Scientist: The target is the DUF4156 domain-containing protein from Bdellovibrio.

Target sequence: MKALVSALLISFVSFSASARSIIPVNTFKDASLNVCPKDIVGCAHTINLDGKKTALAVDEDSRAAEQTINTLIGNAQFHKMKQTAPFTVKGYYTVRGVFPNPTVKRTVFVVLEVSDVKLAR

Starting binder: METLRSFTINDHTFSLLRQHDPETGTSFYLIKIRDKNGRIQAVGGEMDSREEAERELEALREEAEAAQ

A model of the two together, with the target as the first chain:
């Protein structure tokens, strides 16, 4: 029973054709944000994941993650930092149009959870 | 955001959500799977229609039930 339940959950990661749209979430322990200066129009914040700069979005349902991302951005802007200290992030990749040109689709990382945050003082 | 359907099988909760693309304002549909501790383990792709999302959710229900 327990082994079968665990195998079922693992099999969601190893998709069949009928569950092909299901993707496992990704965790990055040394993520960071590239933060736009406060008064720059048309600049979009991005996220570094394993050294790769990726477009950033935050899951609508994840209020705590949204608040934490906003705090990280505000903290970096207050201290005039271009990049935050590393943190742990959980999320998923998708393809969406993003600012400044929403008609051009690109890879986006959608943040679900944020932890191990260290703010500059 | 709106939770449209939810069910639990083998201590995992499957939720169908309607969310909005912040750039276009249009709705899309997402499936999240949470373990017994509430942690998200998997996400269904962002789907354009509720009918597609409900078919995918039903397929997941059938697979989870068959594995019991």
């Amino acid at each position: 029973m327990k082994a079968l339940v665990s195998a079922l959950l693992i099999s969601f990661v190893s998709f069949s054709a009928s569950a092909r749209s299901i993707i496992p979430v990704n965790t990055f322990k040394d993520a960071s944000l590239n933060v736009c200066p406060k008064d720059i129009v048309g600049c979009a914040h991005t996220i570094n994941l394993d050294g790769k700069k990726t477009a950033l979005a935050v899951d609508e349902d994840s209020r705590a993650a949204e608040q934490t991302i906003n705090t990280l951005i505000g903290n970096a802007q207050f201290h005039k930092m271009k990049q935050t200290a590393p943190f742990t992030v959980k999320g998923y990749y998708t393809v969406r149009g993003v600012f400044p040109n929403p008609t051009v689709k690109r890879t986006v990382f959608v943040v679900l959870e944020v932890s191990d945050v260290k703010l500059a003082r | 955001m709106e939770t449209l359907r939810s069910f639990t099988i083998n201590d995992h909760t499957f939720s169908l959500l309607r969310q909005h693309d912040p750039e276009t304002g249009t709705s899309f549909y997402l499936i999240k799977i949470r373990d017994k501790n509430g942690r998200i383990q998997a996400v269904g792709g962002e789907m354009d229609s509720r009918e597609e999302a409900e078919r995918e959710l039903e397929a997941l229900r059938e697979e989870a039930e068959a594995a019991q």

Structures and binding effects alike are computed, the latter from a model's interface score, and nothing here is measured.

The first step is M1Q/Q19L/V43L. What do the old residues touch?

Colleague: The binder's Met1 lies against the target's Glu60 and Asp61, with a backbone hydrogen bond to Glu60. Gln19, in the second strand, hydrogen-bonds to Asp59, and Val43, in the fourth, rests on Tyr92 and pairs through its backbone with Ile23. The triple mutant scores far below the parent sequence, which stays. The model finds no reliable placement for it, so new contacts can't be read. Losing Gln19's polar group beside Asp59 may contribute, but the three mutations can't be separated.

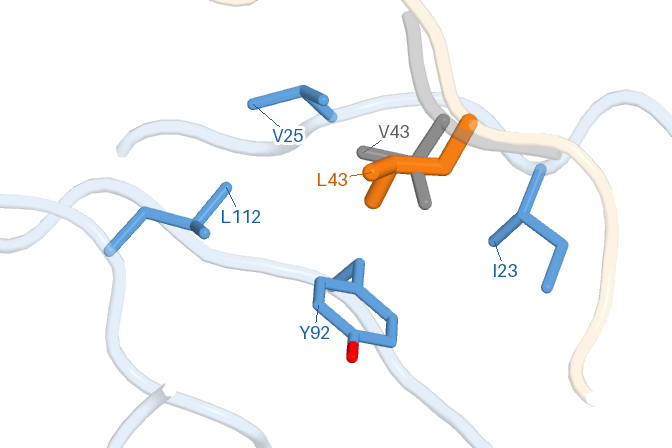
Close-up of V43L, with the old side chain in gray, the new one in orange and the target's Ile23, Val25, Tyr92 and Leu112 in blue. In every panel, a dashed line is a polar contact in that particular model; some don't hold up in repeat predictions, and the text doesn't count them.

Scientist: Next is E46D, in a loop after the fourth strand. What does Glu46 do?

Colleague: It forms a salt bridge with the target's Arg96 and also hydrogen-bonds to and lies along Tyr92 and Thr94. The mutation is disfavored by the calculation, so Glu46 stays. Asp46 keeps the salt bridge but loses Tyr92 and Thr94, perhaps because its side chain is shorter. Elsewhere, Gln19, His20 and Glu23 each lose a contact, while Thr24 gains one with Pro102.

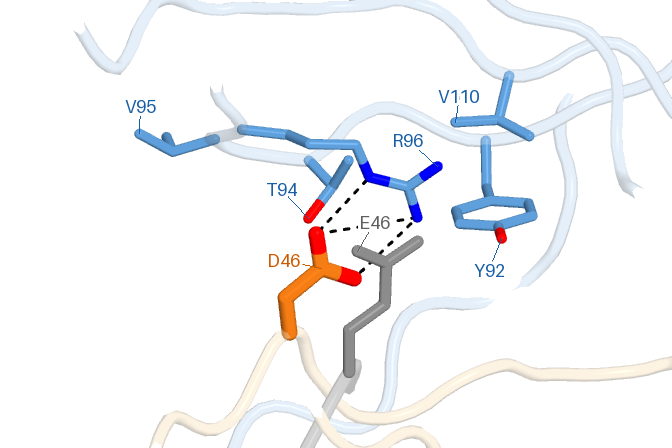
Close-up of E46D with the target's Tyr92, Thr94, Val95, Arg96 and Val110.

Scientist: And H20F, in the second strand?

Colleague: His20 touches the target through its backbone, in a hydrogen bond to Glu60. Computed binding goes down with phenylalanine, and the parent sequence is kept. Yet Phe20 makes the same backbone bond, so the contacts don't explain the drop.

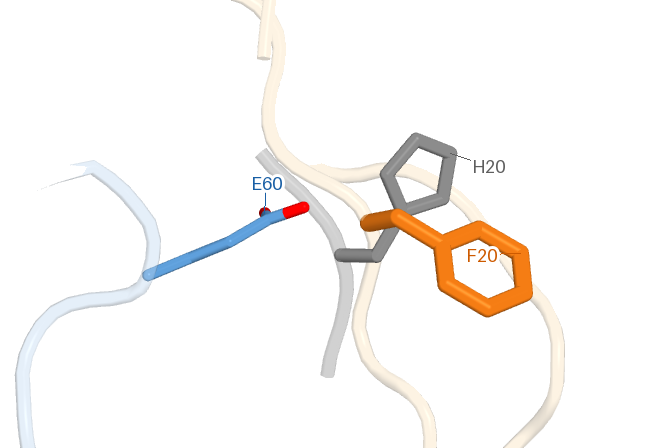
Close-up of H20F with the target's Glu60.

Scientist: Back to position 46, now with E46S. That swaps the acid facing Arg96, Tyr92 and Thr94 for a small, neutral side chain.

Colleague: It is inferior to the parent sequence by the score and is dropped. Ser46 does find partners: its backbone bonds to Thr94 and its side chain to the backbone of Val95. Asp48 also reaches Lys105. But serine has no charge to offer Arg96, which is a likely cost, and contacts from Gln19 and Glu23 disappear too.

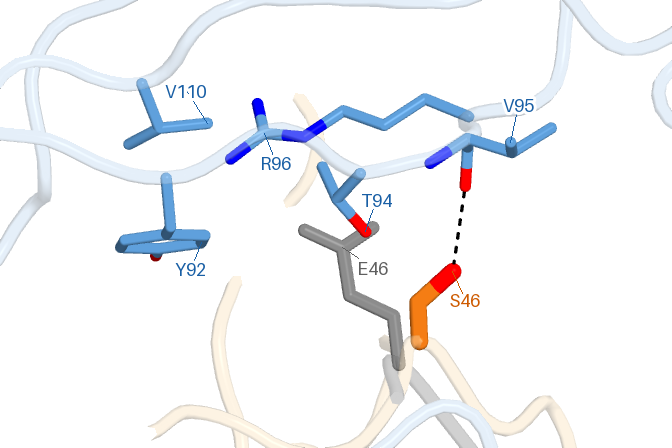
Close-up of E46S with the target's Tyr92, Thr94, Val95, Arg96 and Val110.

Scientist: Then Q41W/V43M/A64Y. What is there beforehand?

Colleague: Gln41 and Val43 pair through their backbones with the target's Val25 and Ile23, and Val43 also covers Tyr92. Ala64, on the helix, just grazes Leu8. The combination scores far below the parent sequence, which remains in place. No dependable pose comes out, so the new side chains' contacts are unknown. All three are larger than what they replace, and crowding is a reasonable guess, though not one that can be pinned on any single mutation.

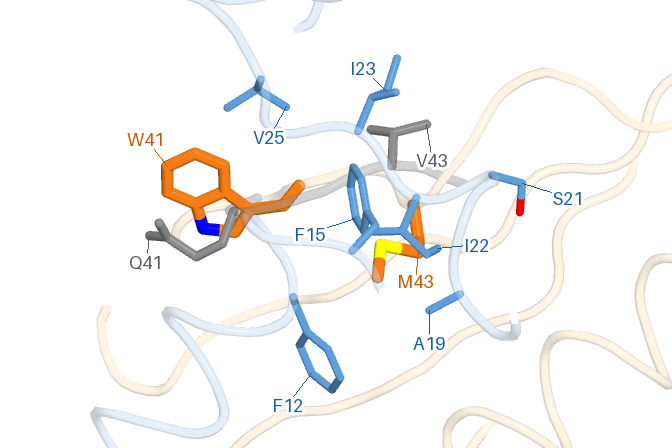
Close-up of V43M and Q41W, laid onto the earlier design's pose, with the target's Phe12, Phe15, Ala19, Ser21, Ile22, Ile23 and Val25.

Scientist: What about K32L, in the third strand?

Colleague: Lys32 makes salt bridges with two target acids, Asp59 and Asp61. Replacing it is strongly disfavored by the calculation, and lysine stays. The binder's position is no longer predicted with confidence. Leucine can't answer those negative charges, which probably matters here.

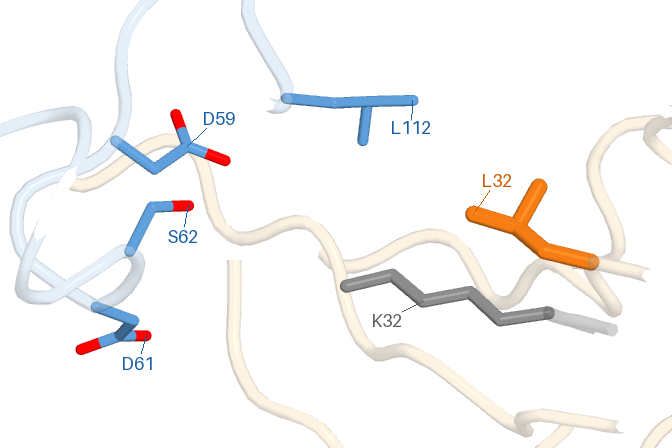
Close-up of K32L with the target's Asp59, Asp61, Ser62 and Leu112.

Scientist: The next step is H20Y/R34S/Q41L. His20 has its backbone bond to Glu60, and Gln41 its backbone pairing with Val25. And Arg34?

Colleague: Arg34, in the third strand, forms a salt bridge with the target's Asp61. The triple mutant scores below the parent sequence and is not carried forward. Leu41 keeps the backbone pairing, but Tyr20 and Ser34 hold no lasting contact, and Gln19 and Glu23 lose some of theirs. Removing arginine's charge beside Asp61 is a plausible cause, though the step doesn't isolate it.

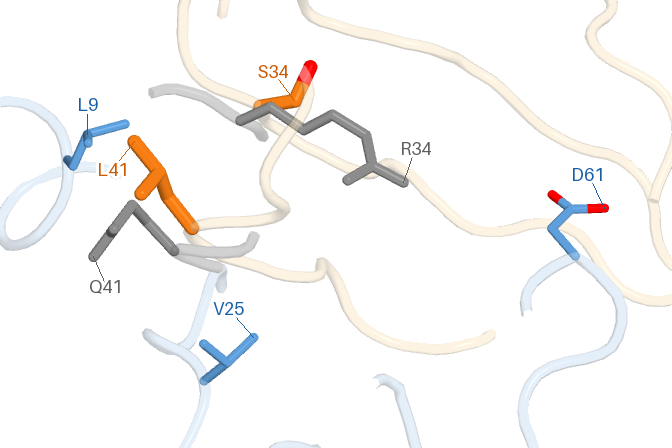
Close-up of Q41L and R34S with the target's Leu9, Val25 and Asp61.

Scientist: Q19H now stands alone. Gln19 hydrogen-bonds to Asp59 and rests on Glu60. Can histidine take over?

Colleague: Not by this score: computed binding goes down sharply, and glutamine is retained. The predicted complex is too uncertain to show what His19 touches. Histidine is also polar, so polarity alone doesn't seem to be enough; its bulkier ring may fit less well.

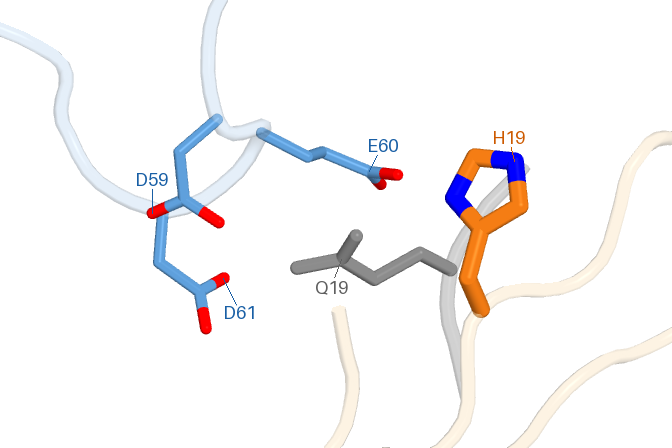
Close-up of Q19H with the target's Asp59, Glu60 and Asp61.

Scientist: And E23R, in the loop after the second strand?

Colleague: Glu23 lies against the target's Val98, Phe99 and Pro102. The arginine version is far inferior by the score, so Glu23 remains. The model gives no trustworthy placement. The mutation reverses the charge in a region whose sequence continues into the basic Lys105 and Arg106, so repulsion is one possible reason.

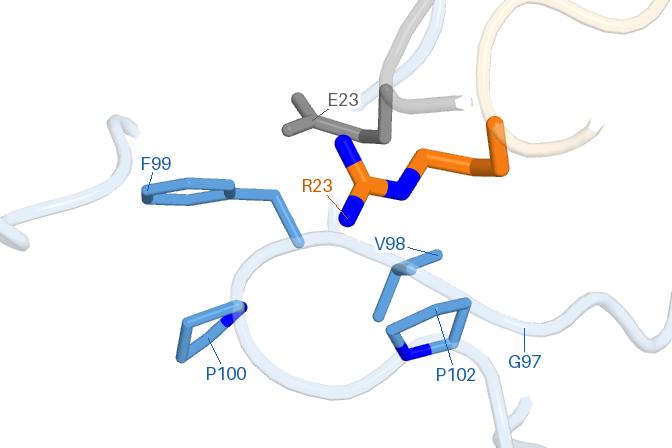
Close-up of E23R with the target's Gly97, Val98, Phe99, Pro100 and Pro102.

Scientist: Then N10P/Q41H/A42N?

Colleague: Asn10, in a loop, sits at the edge of Val5 and Leu8. Gln41 pairs with Val25 through its backbone, and Ala42 lies near the target's stretch from Ile22 to Val25. The trio scores far below the parent sequence, which carries on unaltered. Its pose is unreliable, so contacts can't be compared. Asn42 would put a polar group among mostly nonpolar neighbors, a possible penalty, but any of the three could be responsible.

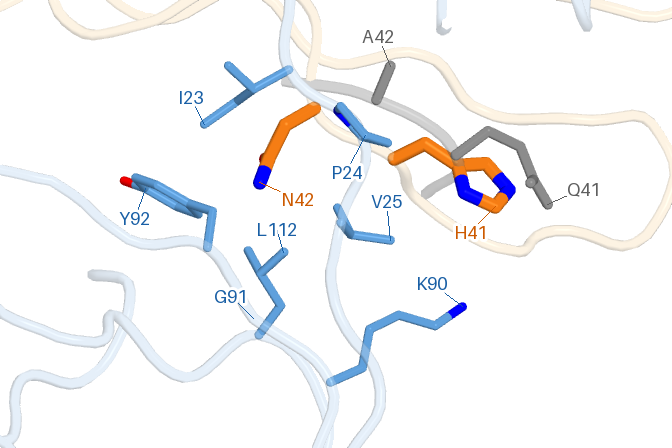
Close-up of A42N and Q41H, laid onto the earlier design's pose, with the target's Ile23, Pro24, Val25, Lys90, Gly91, Tyr92 and Leu112.

Scientist: I40E is next. What does Ile40 contribute?

Colleague: From its loop it covers the target's Leu112 and makes a backbone hydrogen bond to Lys90. Glutamate is heavily disfavored by the calculation, and isoleucine stays. The modelled complex loses its definition. A charged side chain suits oily Leu112 poorly, which is the likely problem.

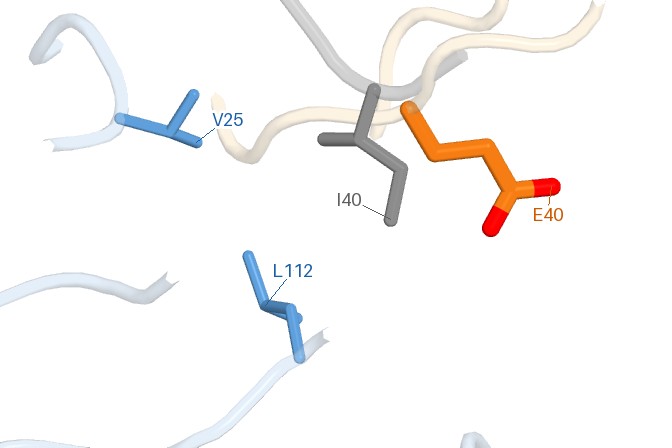
Close-up of I40E, laid onto the earlier design's pose, with the target's Val25 and Leu112.

Scientist: And F14M, in the second strand?

Colleague: Phe14 lies against the target's Phe12. With methionine, computed binding falls a long way, and the parent sequence holds. No contacts can be assigned with confidence. Methionine is nonpolar too, so the missing aromatic ring may be what counts.

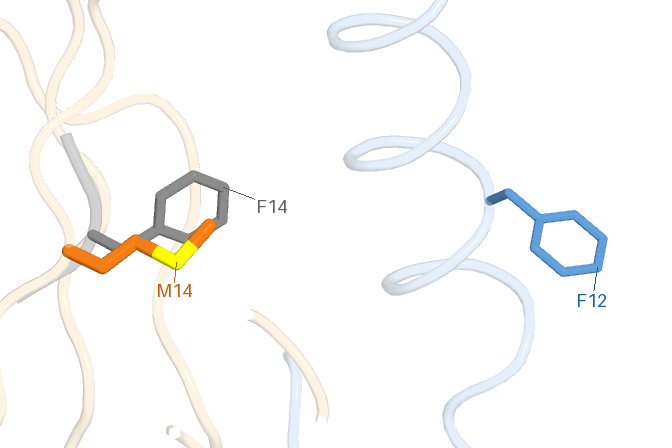
Close-up of F14M with the target's Phe12.

Scientist: Position 40 again, with I40V. The isoleucine there touches Leu112 and bonds to Lys90 through its backbone.

Colleague: This one is superior by the score, and Val40 joins the parent sequence. Valine still covers Leu112, though the backbone bond to Lys90 is no longer seen. Glu23 gains a salt bridge with Arg106, and Glu56 comes to rest on Arg20. Valine keeps the surface nonpolar with slightly less bulk, which may be why it is tolerated; the gains elsewhere could matter as much.

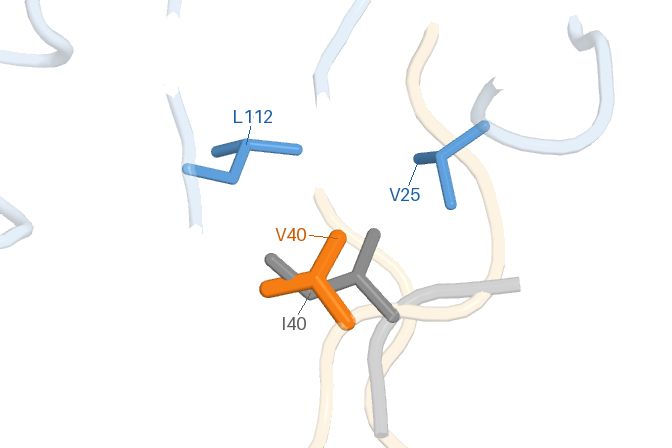
Close-up of I40V with the target's Val25 and Leu112.

Scientist: With Val40 in place, T26V is tried in the third strand. Does Thr26 touch anything?

Colleague: Nothing consistently. The mutation is favored by the calculation, so Val26 is carried forward as well. It comes just within reach of Pro102, and nearby Thr24 now lies against Val98 and Pro102. A nonpolar side chain plausibly suits that nonpolar patch.

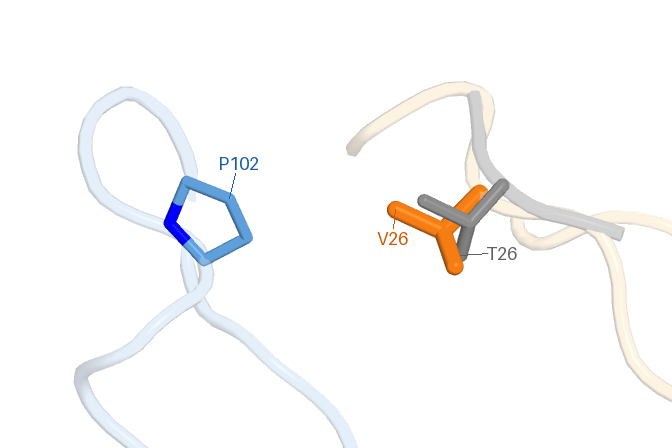
Close-up of T26V with the target's Pro102.

Scientist: E46D returns, now in the updated parent sequence. Glu46 still has its salt bridge with Arg96 and its contacts with Tyr92 and Thr94.

Colleague: It scores far below the parent sequence, and Glu46 is kept. Asp46 holds on to Arg96 and Thr94 but not Tyr92, and the whole binder shifts. Val40 regains its backbone bond to Lys90 and Asp48 pairs with Lys105, while Gln19, His20 and Glu23 lose hydrogen bonds. The shift, more than the local change, may account for the result.

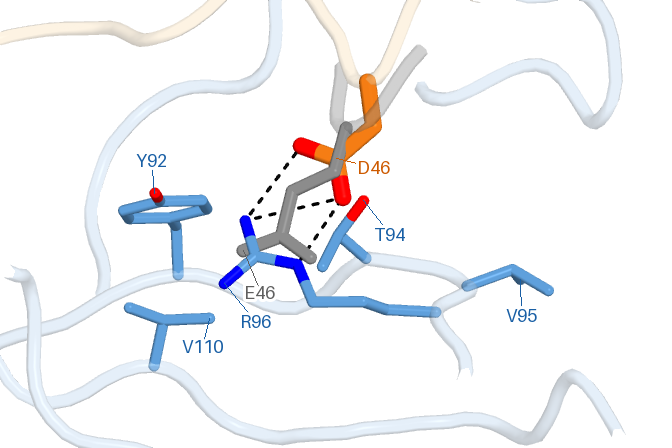
Close-up of E46D, in the updated parent sequence, with the target's Tyr92, Thr94, Val95, Arg96 and Val110.

Scientist: What does Q41L do by itself?

Colleague: Gln41's steady contact is the backbone pairing with Val25. The single mutation is inferior by the score and is set aside. Leu41 preserves that pairing, but Glu23 loses its bonds to Phe99 and Arg106, and Thr24 loses Val98. Why a change at 41 should affect them isn't clear from the contacts.

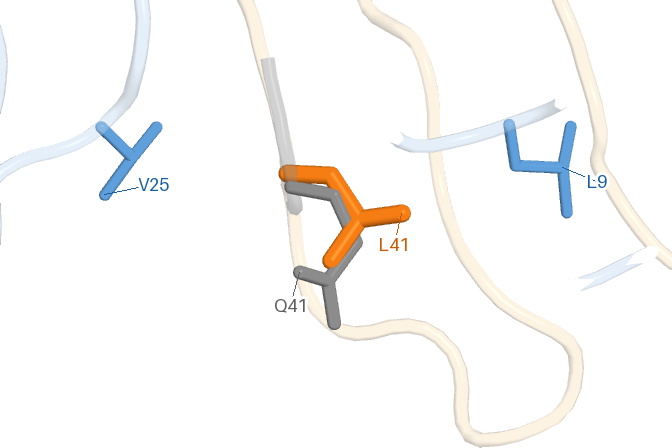
Close-up of Q41L with the target's Leu9 and Val25.

Scientist: Now Q41L/G44T/E46D together. Gly44, at the end of the fourth strand, only skims Ser21 and Ile22; the other two positions are as before.

Colleague: The combination scores above the parent sequence, and all three mutations are adopted. Leu41 keeps its backbone pairing, Thr44 also approaches Ile23, and Asp46 retains only the salt bridge with Arg96. Phe14 now meets Leu8, Val40 meets Val25, and Val43 meets Ile23, although Glu23 loses the same two bonds as with Q41L alone. The added nonpolar contacts may outweigh the losses. Q41L and E46D each lower the score alone, so the benefit depends on context, and G44T has no test of its own.

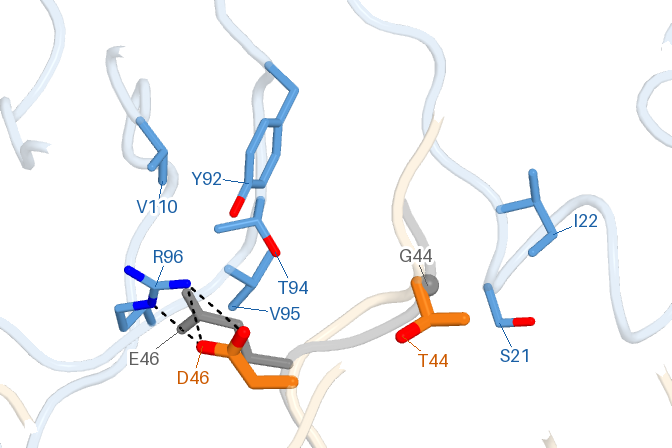
Close-up of E46D and G44T with the target's Ser21, Ile22, Tyr92, Thr94, Val95, Arg96 and Val110.

Scientist: From there, N10Y/T44Y/A64F adds three aromatic residues. Asn10, Thr44 and Ala64 make only light contacts, with Leu4, with Ser21 to Ile23, and with Leu4 and Leu8.

Colleague: Computed binding goes down by a large margin, and the parent sequence stands. The new rings do find partners: Tyr10 meets Met1 and Val5, Tyr44 meets Arg20 and Ile22, and Phe64 meets Leu9 and Phe12. But the binder shifts, losing Gly45's backbone pairing with Ser21, Phe14's contact with Leu8 and Val43's with Ile23. The added bulk probably disturbs a fit that already works, though no single mutation can be blamed.

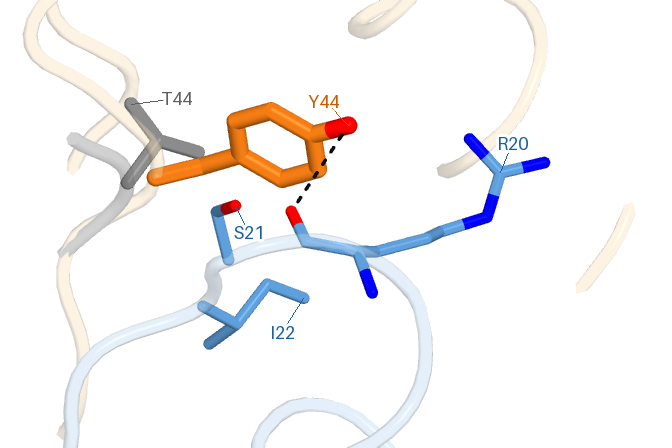
Close-up of T44Y with the target's Arg20, Ser21 and Ile22.

Scientist: So which sequence comes out best overall?

Colleague: The parent sequence from the Q41L/G44T/E46D step, which also carries I40V and T26V. It scores far above the starting design, and its predicted interface is confident.

Final binder: METLRSFTINDHTFSLLRQHDPETGVSFYLIKIRDKNGRVLAVTGDMDSREEAERELEALREEAEAAQ

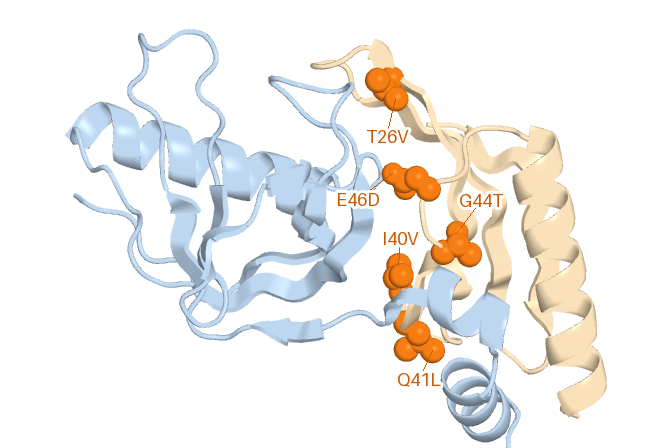
The whole final complex, with the target in pale blue, the binder in pale orange and the side chains that differ from the start as orange spheres.

Scientist: What does this target want from a binder, then?

Colleague: The predictions favor matching three kinds of surface. Toward the acidic Asp59 to Asp61 stretch, they favor lysine at 32 and glutamine at 19; arginine at 34 fits the same logic, but its loss is only seen alongside other mutations. Toward Arg96, they favor an acid at 46. Glutamate is better when changed alone, while aspartate works only together with Q41L and G44T.

The third surface is nonpolar. Phenylalanine at 14 is preferred over methionine. Position 40, facing Leu112, takes valine over isoleucine and rejects glutamate, and valine at 26 suits the area near Pro102. Keep Glu23 rather than arginine, and His20 rather than phenylalanine, even though the contacts don't explain the latter. The fourth strand's backbone pairing with Ile23 and Val25 runs through the final design, and Val43 is best left alone, since both replacements sit in combinations that score far lower.

What to avoid is losing charge opposite a charged partner, putting charge against Leu112, and adding several bulky side chains at once. New contacts don't guarantee a better score if the binder has to shift to make them. Whether any of these designs really binds is still unknown.